# Designing a minibinder against a RidA family protein

The target is a RidA family protein from Rhodobacterales. The binder is a 64-residue minibinder built from three helices.

Target sequence: MVNSIYSKNLPTHENPIPHAAKVNNLIMSSAISGKDKNTGLYSPEKESQIKIAFKYFRELLASCNCSPQDVIKIDMFFQDKNDRTLVNKFWEETYPNINLRPARHSHQSALPKGCIFQITFTALKKD

Starting design: QPKLSKEDYEEAYKLFQEYLKEKGIKLSKEEEKESFKFYINEMLKAYKDKSAKEFIEAFKEYLQ

Here is the predicted structure of the unmutated complex.
């Protein structure tokens, strides 16, 4: 049976969805973006927006009792796919060991007004 | 950076408060001021080569 995970450290979704869902040790997230938790606004500075999204990524993993090491796949969604290189700084900070990186796939997608970047992840939590 | 007058900052703050009200967002006075300060500074960085008038127009559009 699915268990929904809601994190008080992340912005609330406008739609009635959890931040993540869990079945046994498998965890899959909803969209994670750089939306300001208090205002719902996105910074017009792309790097700031990406940095905030990675902060929420780590916080949601912690809420799931996981770490970045438990992630096996990250899907990244860009309003403009040319922005995918701006992610590499934060990616390499999160996954400095080249042999321990999860799979990563970049998509171009229509995102909410002001949003330039979203993450979803799939994790397998170890007991 | 755009050089905003006191009146420009007051106008931007009113627009920000209207945005919060329209979205039904309730913040403490401290949170509201901190959030405004953060957001306006991010906007000023993004619009560093623009006039104050151009900045206020961008701020209005971005909040809509």

The structures and the effects on binding described here are all computed: reasonable guesses from a prediction model, with nothing measured.

## The site

The binder sits over a target loop running from D36 to E45, with S48 and I52 on the helix that follows and K113 on a separate loop. In the starting design, helix 1 brings F16 and Y19 to the target's T39 and L41, and the loop after it adds I25 and L27 beside T39 and N38. Helix 2 lays Y39, E42, M43, K45 and A46 along the stretch from L41 to S48. Helix 3 closes the site with E61, Y62 and L63.

Each mutant below carries two mutations and is compared with the working design, the best one so far.

## Helices 1 and 3 around the target's L41

Should we expect F16V with L63M to leave predicted binding intact, or change it? F16 rests on the target's T39, and L63 on its L41. Change it, for the worse. M63 still reaches L41, but V16 has no lasting contact with the target. A likely reason is that valine is too small to replace the phenylalanine ring. The working design stays as it was.

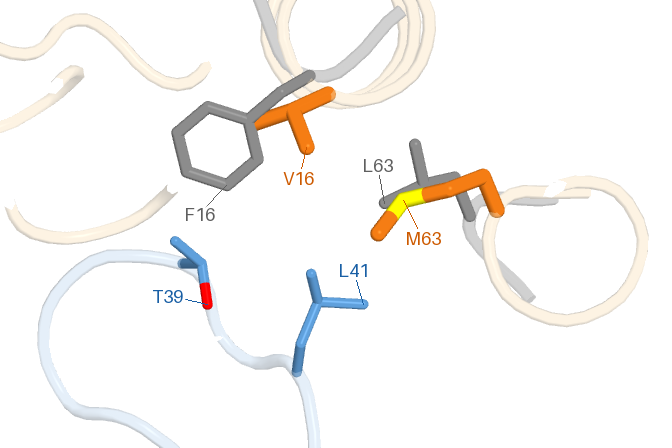
F16V and L63M near the target's T39 and L41, with old side chains in gray, new ones in orange and the target in blue. In every panel, a dashed line is a polar contact in that particular model; the text goes by what most predictions agree on, which may be fewer bonds.

Does S51D with Y62F cost us anything in predicted binding? S51 sits in a loop and touches nothing on the target. Y62 lies against P44, and its side chain hydrogen-bonds to the backbone of the target's Y42. No, the mutant is predicted to bind better. F62 gives up that hydrogen bond but now covers both L41 and P44. Perhaps a purely nonpolar ring suits this greasy patch better, though S51D may share the credit. The working design now carries D51 and F62.

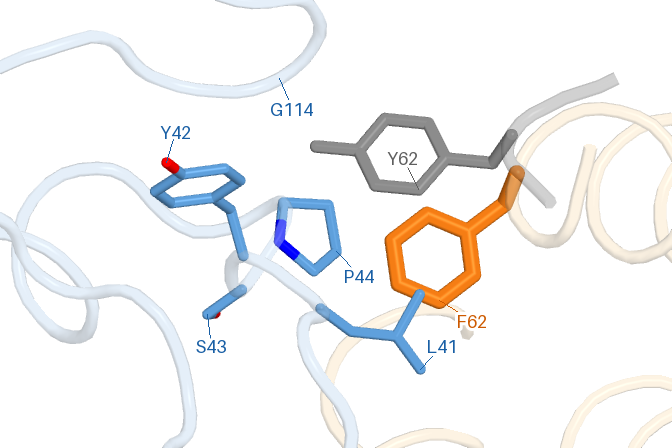
Y62F beside the target's L41, Y42, S43 and P44.

## Helix 2 along the target's S43 to S48

Would you expect E42H with Q64E to loosen the binder's predicted hold? E42 hydrogen-bonds to the target's S43 and S48 and lies against P44 and E45, while Q64 only grazes K113. Yes, it loosens. H42 keeps its place by P44 and E45 but loses both serine bonds, and E64 does no more than Q64 did. The lost bonds are the likeliest cause. E42 and Q64 stay.

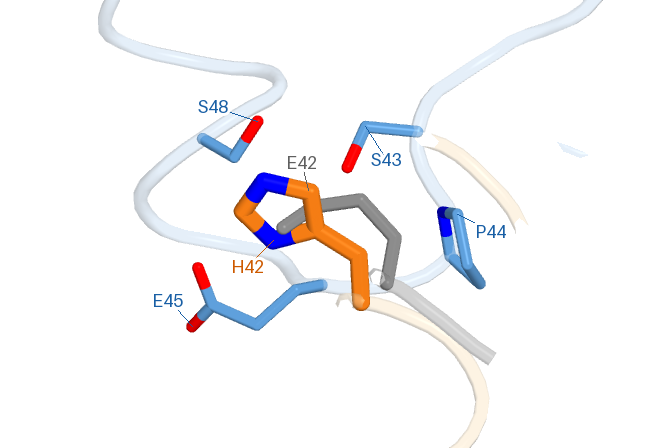
E42H facing the target's S43, P44, E45 and S48.

Should we expect L27S with E42Y to change predicted binding? L27 skims the target's N38 and T39, and E42 still holds its two serines. Change it, and much for the worse: the model no longer settles on a placement for the binder, so there are no new contacts to read. Tyrosine has no negative charge to offer the serines, and serine is less greasy than leucine. Either swap could be to blame, and neither is kept.

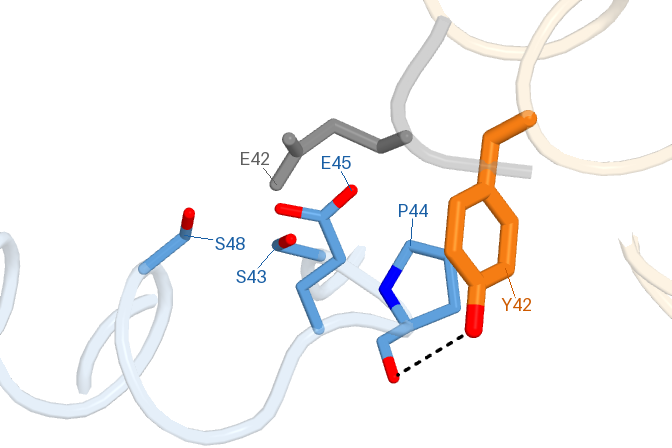
E42Y at the target's S43, P44, E45 and S48.

Does K45L with F62Y cost us anything? The binder's K45 lies along the target's E45, and F62 covers L41 and P44. Yes, predicted binding is lost. L45 still touches E45, and Y62 regains its hydrogen bond to the backbone of Y42 while keeping its other contacts. Leucine cannot answer a negative charge as lysine can, which may explain part of the loss. K45 and F62 remain.

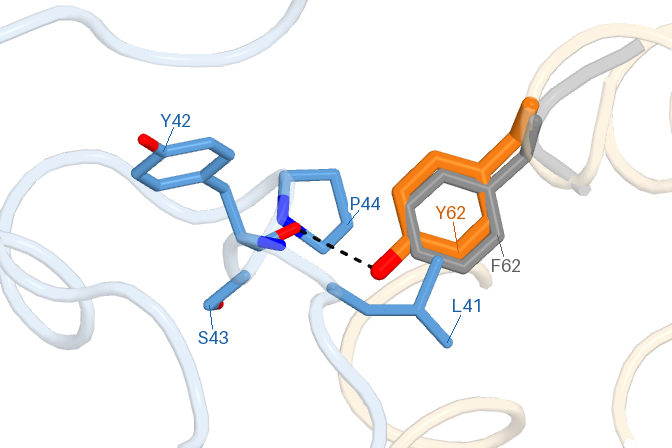
F62Y beside the target's L41, Y42, S43 and P44.

Would you expect K6E with E42D to loosen the predicted hold? K6, on helix 1, has no lasting contact with the target, and E42 is the residue that bonds to S43 and S48. No, it tightens. D42 makes every contact E42 made, and nearby F38 now reaches S43. The shorter acid may simply fit better here, but K6E came along with it, so the credit is unsettled. The working design takes on both E6 and D42.

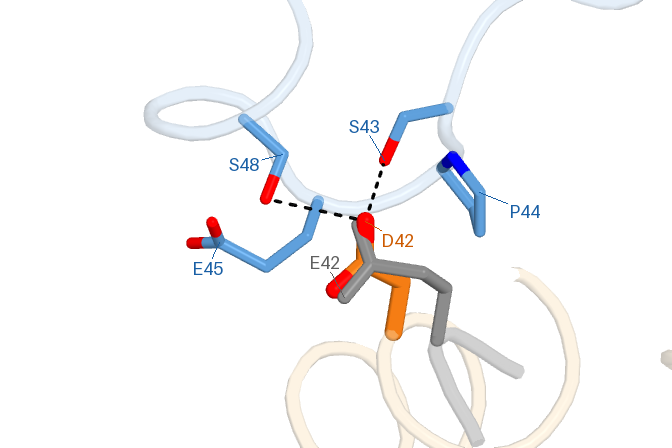
E42D at the target's S43, P44, E45 and S48.

Should we expect D42H with F62I to leave predicted binding intact? D42 bonds to both serines, and F62 covers L41 and P44. Change it, far for the worse. H42 holds on to S43 alone, and I62 leaves L41 and P44, only brushing K113. Isoleucine lacks the flat ring that covered those two residues, a plausible part of a large loss. D42 and F62 stay.

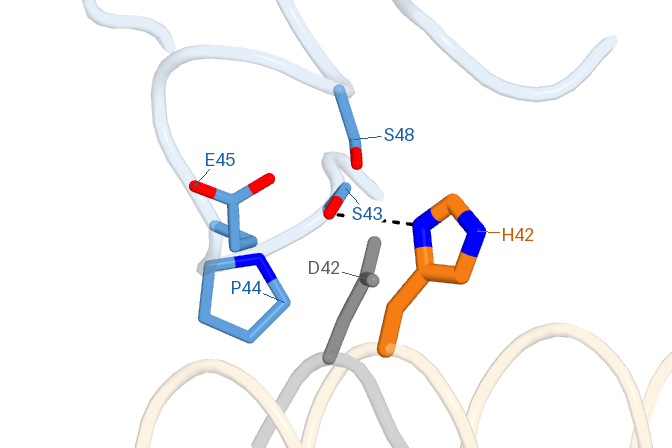
D42H facing the target's S43, P44, E45 and S48.

Does Y19W with D42R cost us anything? The side chain of Y19 hydrogen-bonds to the backbone of the target's T39 while its ring rests on L41, and D42 holds the serines. Yes, a great deal of predicted binding is lost, and the model finds no placement it trusts. Arginine reverses the charge at position 42, and tryptophan has no hydroxyl. The pair cannot be separated, and the working design is unchanged.

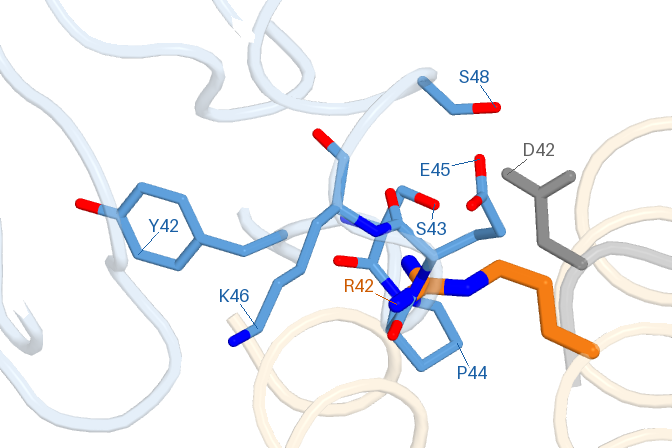
D42R laid onto the earlier design's pose, near the target's Y42, S43, P44, E45, K46 and S48.

## Helix 1 and the first loop at the target's T39

Would you expect F16E with I25T to loosen the predicted hold? F16 now only skims the target's T39 and L41, while I25 sits firmly on T39. Yes, severely: no dependable placement survives. Both mutations replace a greasy side chain with a more polar one, and F16E adds a charge as well, which probably suits this contact poorly. F16 and I25 are kept.

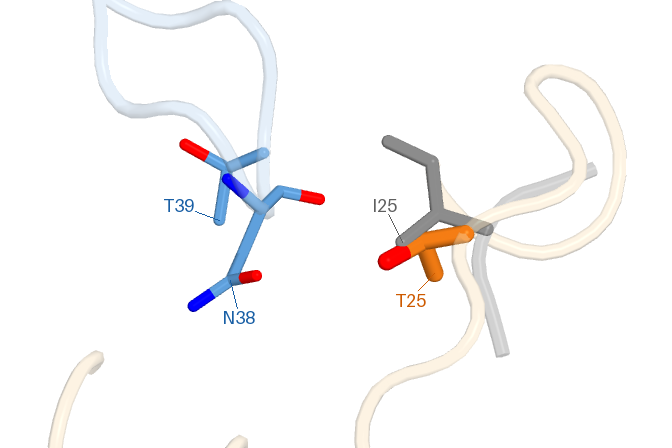
I25T laid onto the earlier design's pose, near the target's N38 and T39.

Should we expect L20H with L27Q to change predicted binding? Both leucines make only glancing contact, L20 with the target's T39 and L27 with its N38. Change it, for the worse. H20 and Q27 still just graze the target, and Y39 on helix 2 loses its packing against T39. The direct contacts hardly differ, so they don't explain the loss; the added polarity may matter. Both leucines stay.

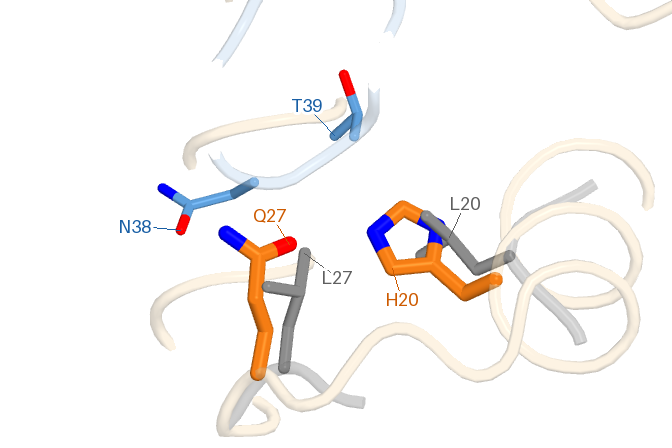
L20H and L27Q near the target's N38 and T39.

Does Y19N with F62M cost us anything? Y19 bonds to the backbone of T39 and rests on L41, which F62 also covers, along with P44. Yes, predicted binding drops steeply, and the model cannot place the mutant with confidence. Both mutations remove an aromatic ring from around L41, a reasonable suspect. The working design keeps Y19 and F62.

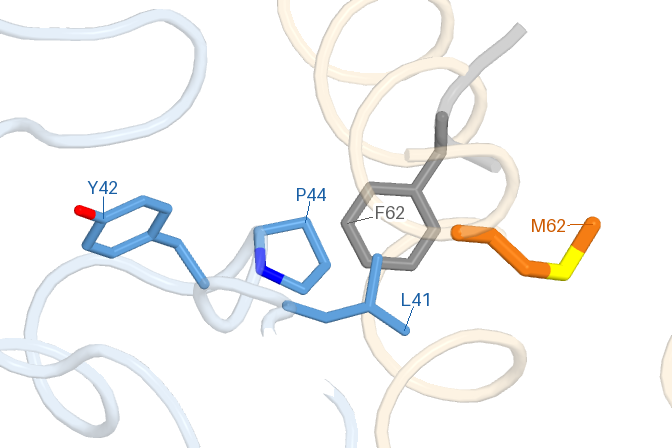
F62M laid onto the earlier design's pose, near the target's L41, Y42 and P44.

## Helix 2 from Y39 to its end

Would you expect M43F with K45L to loosen the predicted hold? M43 rests on the target's P44, and the binder's K45 lies along E45. Yes, it loosens. F43 and L45 touch the same residues as before, so the contact partners alone don't explain it. As before, leucine gives up the lysine's charge beside an acid. M43 and K45 stay.

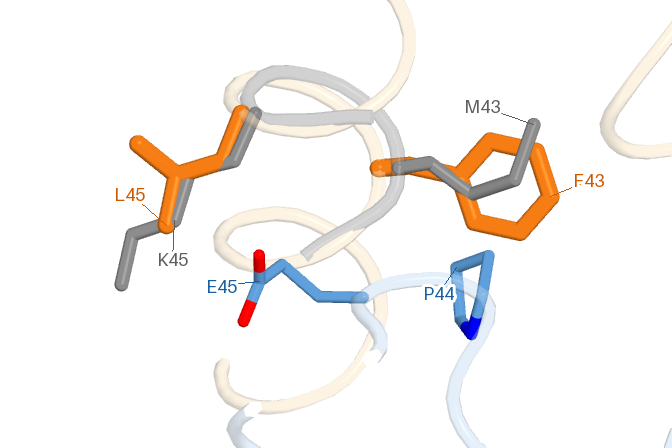
M43F and K45L beside the target's P44 and E45.

Should we expect Y39A with Y47F to leave predicted binding intact? Y39 hydrogen-bonds to the target's D36 and T39 and packs against both and L41, while Y47 just skims P44. Change it, for the worse. A39 reaches nothing, and F47 loses its light touch. F16, Y19 and L27 pick up contacts nearby, but evidently not enough to compensate. Alanine is probably too small for the job. Y39 and Y47 stay.

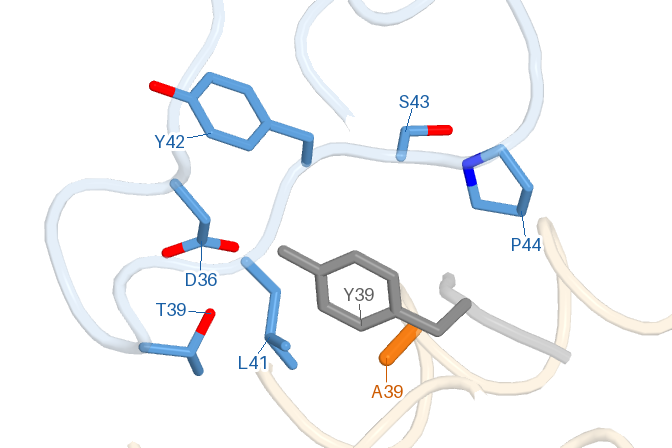
Y39A near the target's D36, T39, L41, Y42, S43 and P44.

Does F16L with Y47F cost us anything? F16 skims T39 and L41, and Y47 skims P44. Yes, heavily: predicted binding falls, with no placement the model can stand behind. It is a surprisingly large effect for two light contacts. Leucine stays greasy but lacks the ring, which may count at position 16. Neither mutation is carried forward.

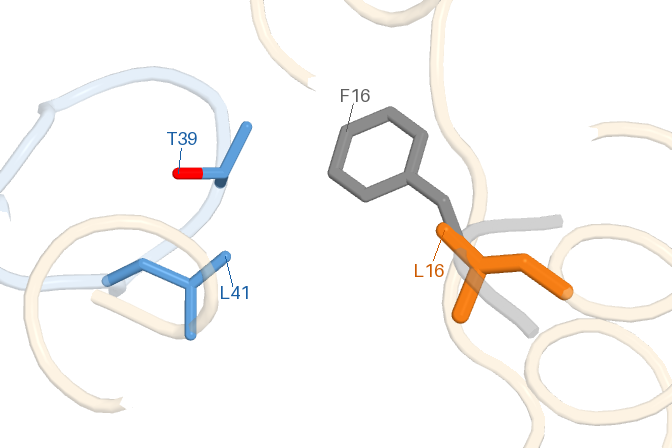
F16L laid onto the earlier design's pose, near the target's T39 and L41.

Would you expect K48P with F62Y to loosen the predicted hold? K48 is a loop residue with no lasting target contact, and F62 covers L41 and P44. Yes, it loosens. P48 still touches nothing, while Y62 keeps F62's contacts and adds the hydrogen bond to the backbone of Y42. That extra bond again fails to bring a gain, perhaps because the hydroxyl is costly to bury. K48 and F62 remain.

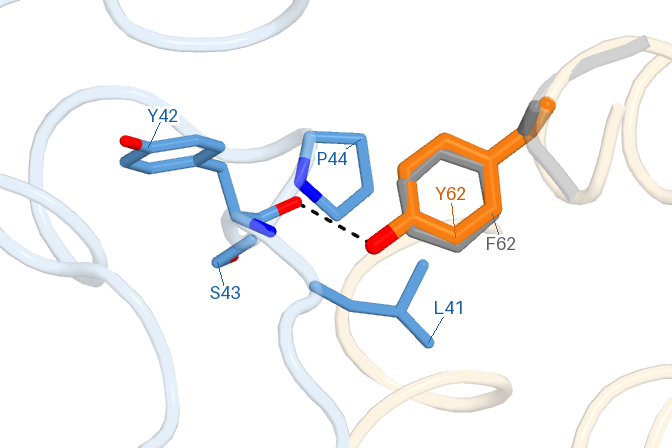
F62Y beside the target's L41, Y42, S43 and P44.

Should we expect Y39F with A46P to change predicted binding? Y39 bonds to D36 and T39, and A46 rests on P44. Change it, far for the worse. F39 still packs against D36, T39 and L41, and adds S43, but both hydrogen bonds are gone, and P46 no longer reaches P44. Proline tends to disrupt a helix, so A46P is a strong suspect, though not an isolated one. Y39 and A46 stay.

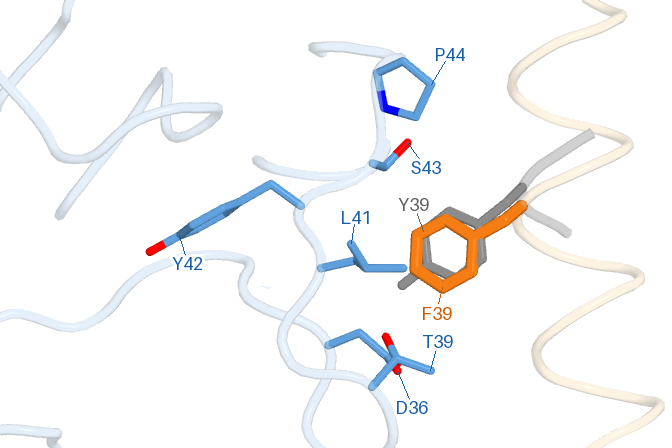
Y39F near the target's D36, T39, L41, Y42, S43 and P44.

## Back to T39, then away from the target

Does Y19F with I25W cost us anything? Y19 bonds to the backbone of T39 and rests on L41, and I25 sits on T39. Yes, a large share of predicted binding is lost. F19 keeps L41 but not the hydrogen bond. W25 spreads over N38, T39 and G40 and bonds to the backbone of T39 itself, yet Y39 loses T39 and L63 loses L41. Tryptophan's bulk may be displacing its neighbours. Y19 and I25 stay.

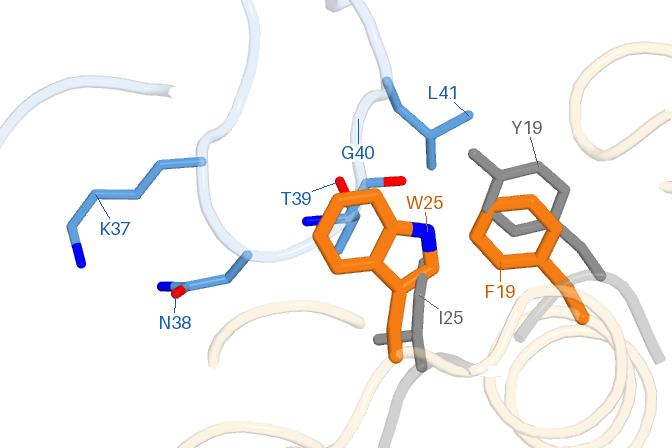
Y19F and I25W near the target's K37, N38, T39, G40 and L41.

Would you expect Y9I with F55I to loosen the predicted hold? Y9 is on helix 1 and F55 on helix 3, and neither has a lasting contact with the target. No, it tightens. The isoleucines don't touch the target either, though F62 now also reaches Y42. The direct contacts don't explain the gain; a change in how the binder itself packs is one possibility. The working design takes on I9 and I55.

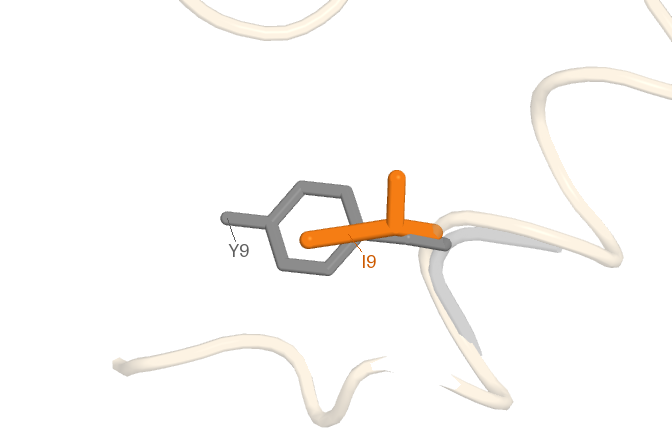
Y9I, with no target residue close enough to be drawn.

Should we expect K33E with K50L to leave predicted binding intact, or change it? K33 is on helix 2 and K50 in the loop after it, both without lasting target contact. Leave it intact, or very nearly. E33 and L50 touch nothing on the target either, which fits the flat result. With no gain to bank, the working design keeps both lysines.

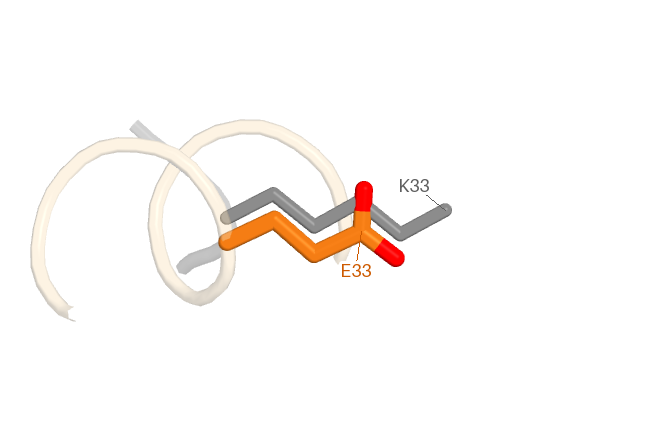
K33E, with no target residue close enough to be drawn.

## The final design

The best design is therefore the one carrying K6E, Y9I, E42D, S51D, F55I and Y62F. It is predicted to bind far better than the start, with a confidently modelled interface.

Final design: QPKLSEEDIEEAYKLFQEYLKEKGIKLSKEEEKESFKFYINDMLKAYKDKDAKEIIEAFKEFLQ

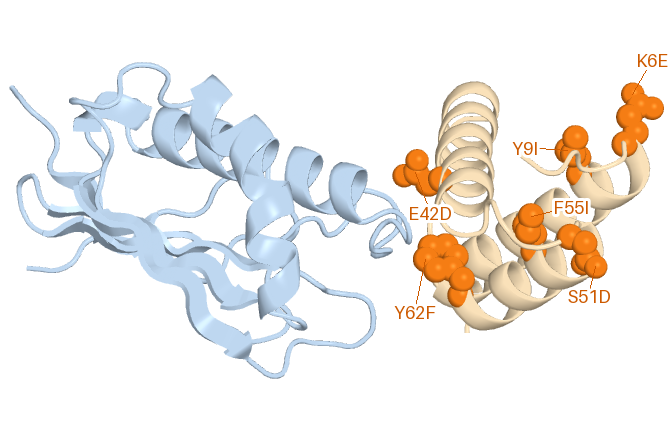
The whole final complex, with the target in pale blue, the binder in pale orange and the side chains that differ from the start as orange spheres.

## What this target wants from a binder

The predictions favor tyrosine at 19, where a ring meets the target's L41 and a hydroxyl bonds to the backbone of T39. Tryptophan, asparagine and phenylalanine all came with large losses, each alongside a second mutation. Beside it, they favor isoleucine at 25, neither more polar nor much bulkier, and phenylalanine at 16, even though its contact is light. Leucine looks the safer choice at 27.

Position 42 wants a short acid facing S43 and S48. Aspartate is in the best design, glutamate served before it, and histidine, tyrosine and arginine all appeared in losing mutants. Nearby, lysine at 45 suits the target's E45 better than leucine, methionine at 43 suits P44, and tyrosine at 39 is worth keeping for D36, T39 and L41. Proline at 46 is best avoided inside the helix.

Position 62 wants phenylalanine over L41 and P44. Tyrosine did worse there despite its extra hydrogen bond, and isoleucine and methionine appeared in mutants that did far worse. Because mutations always came in pairs, these remain leanings rather than proofs. Residues away from the target can matter too: Y9I with F55I brought a predicted gain without touching it, while K33E with K50L changed almost nothing.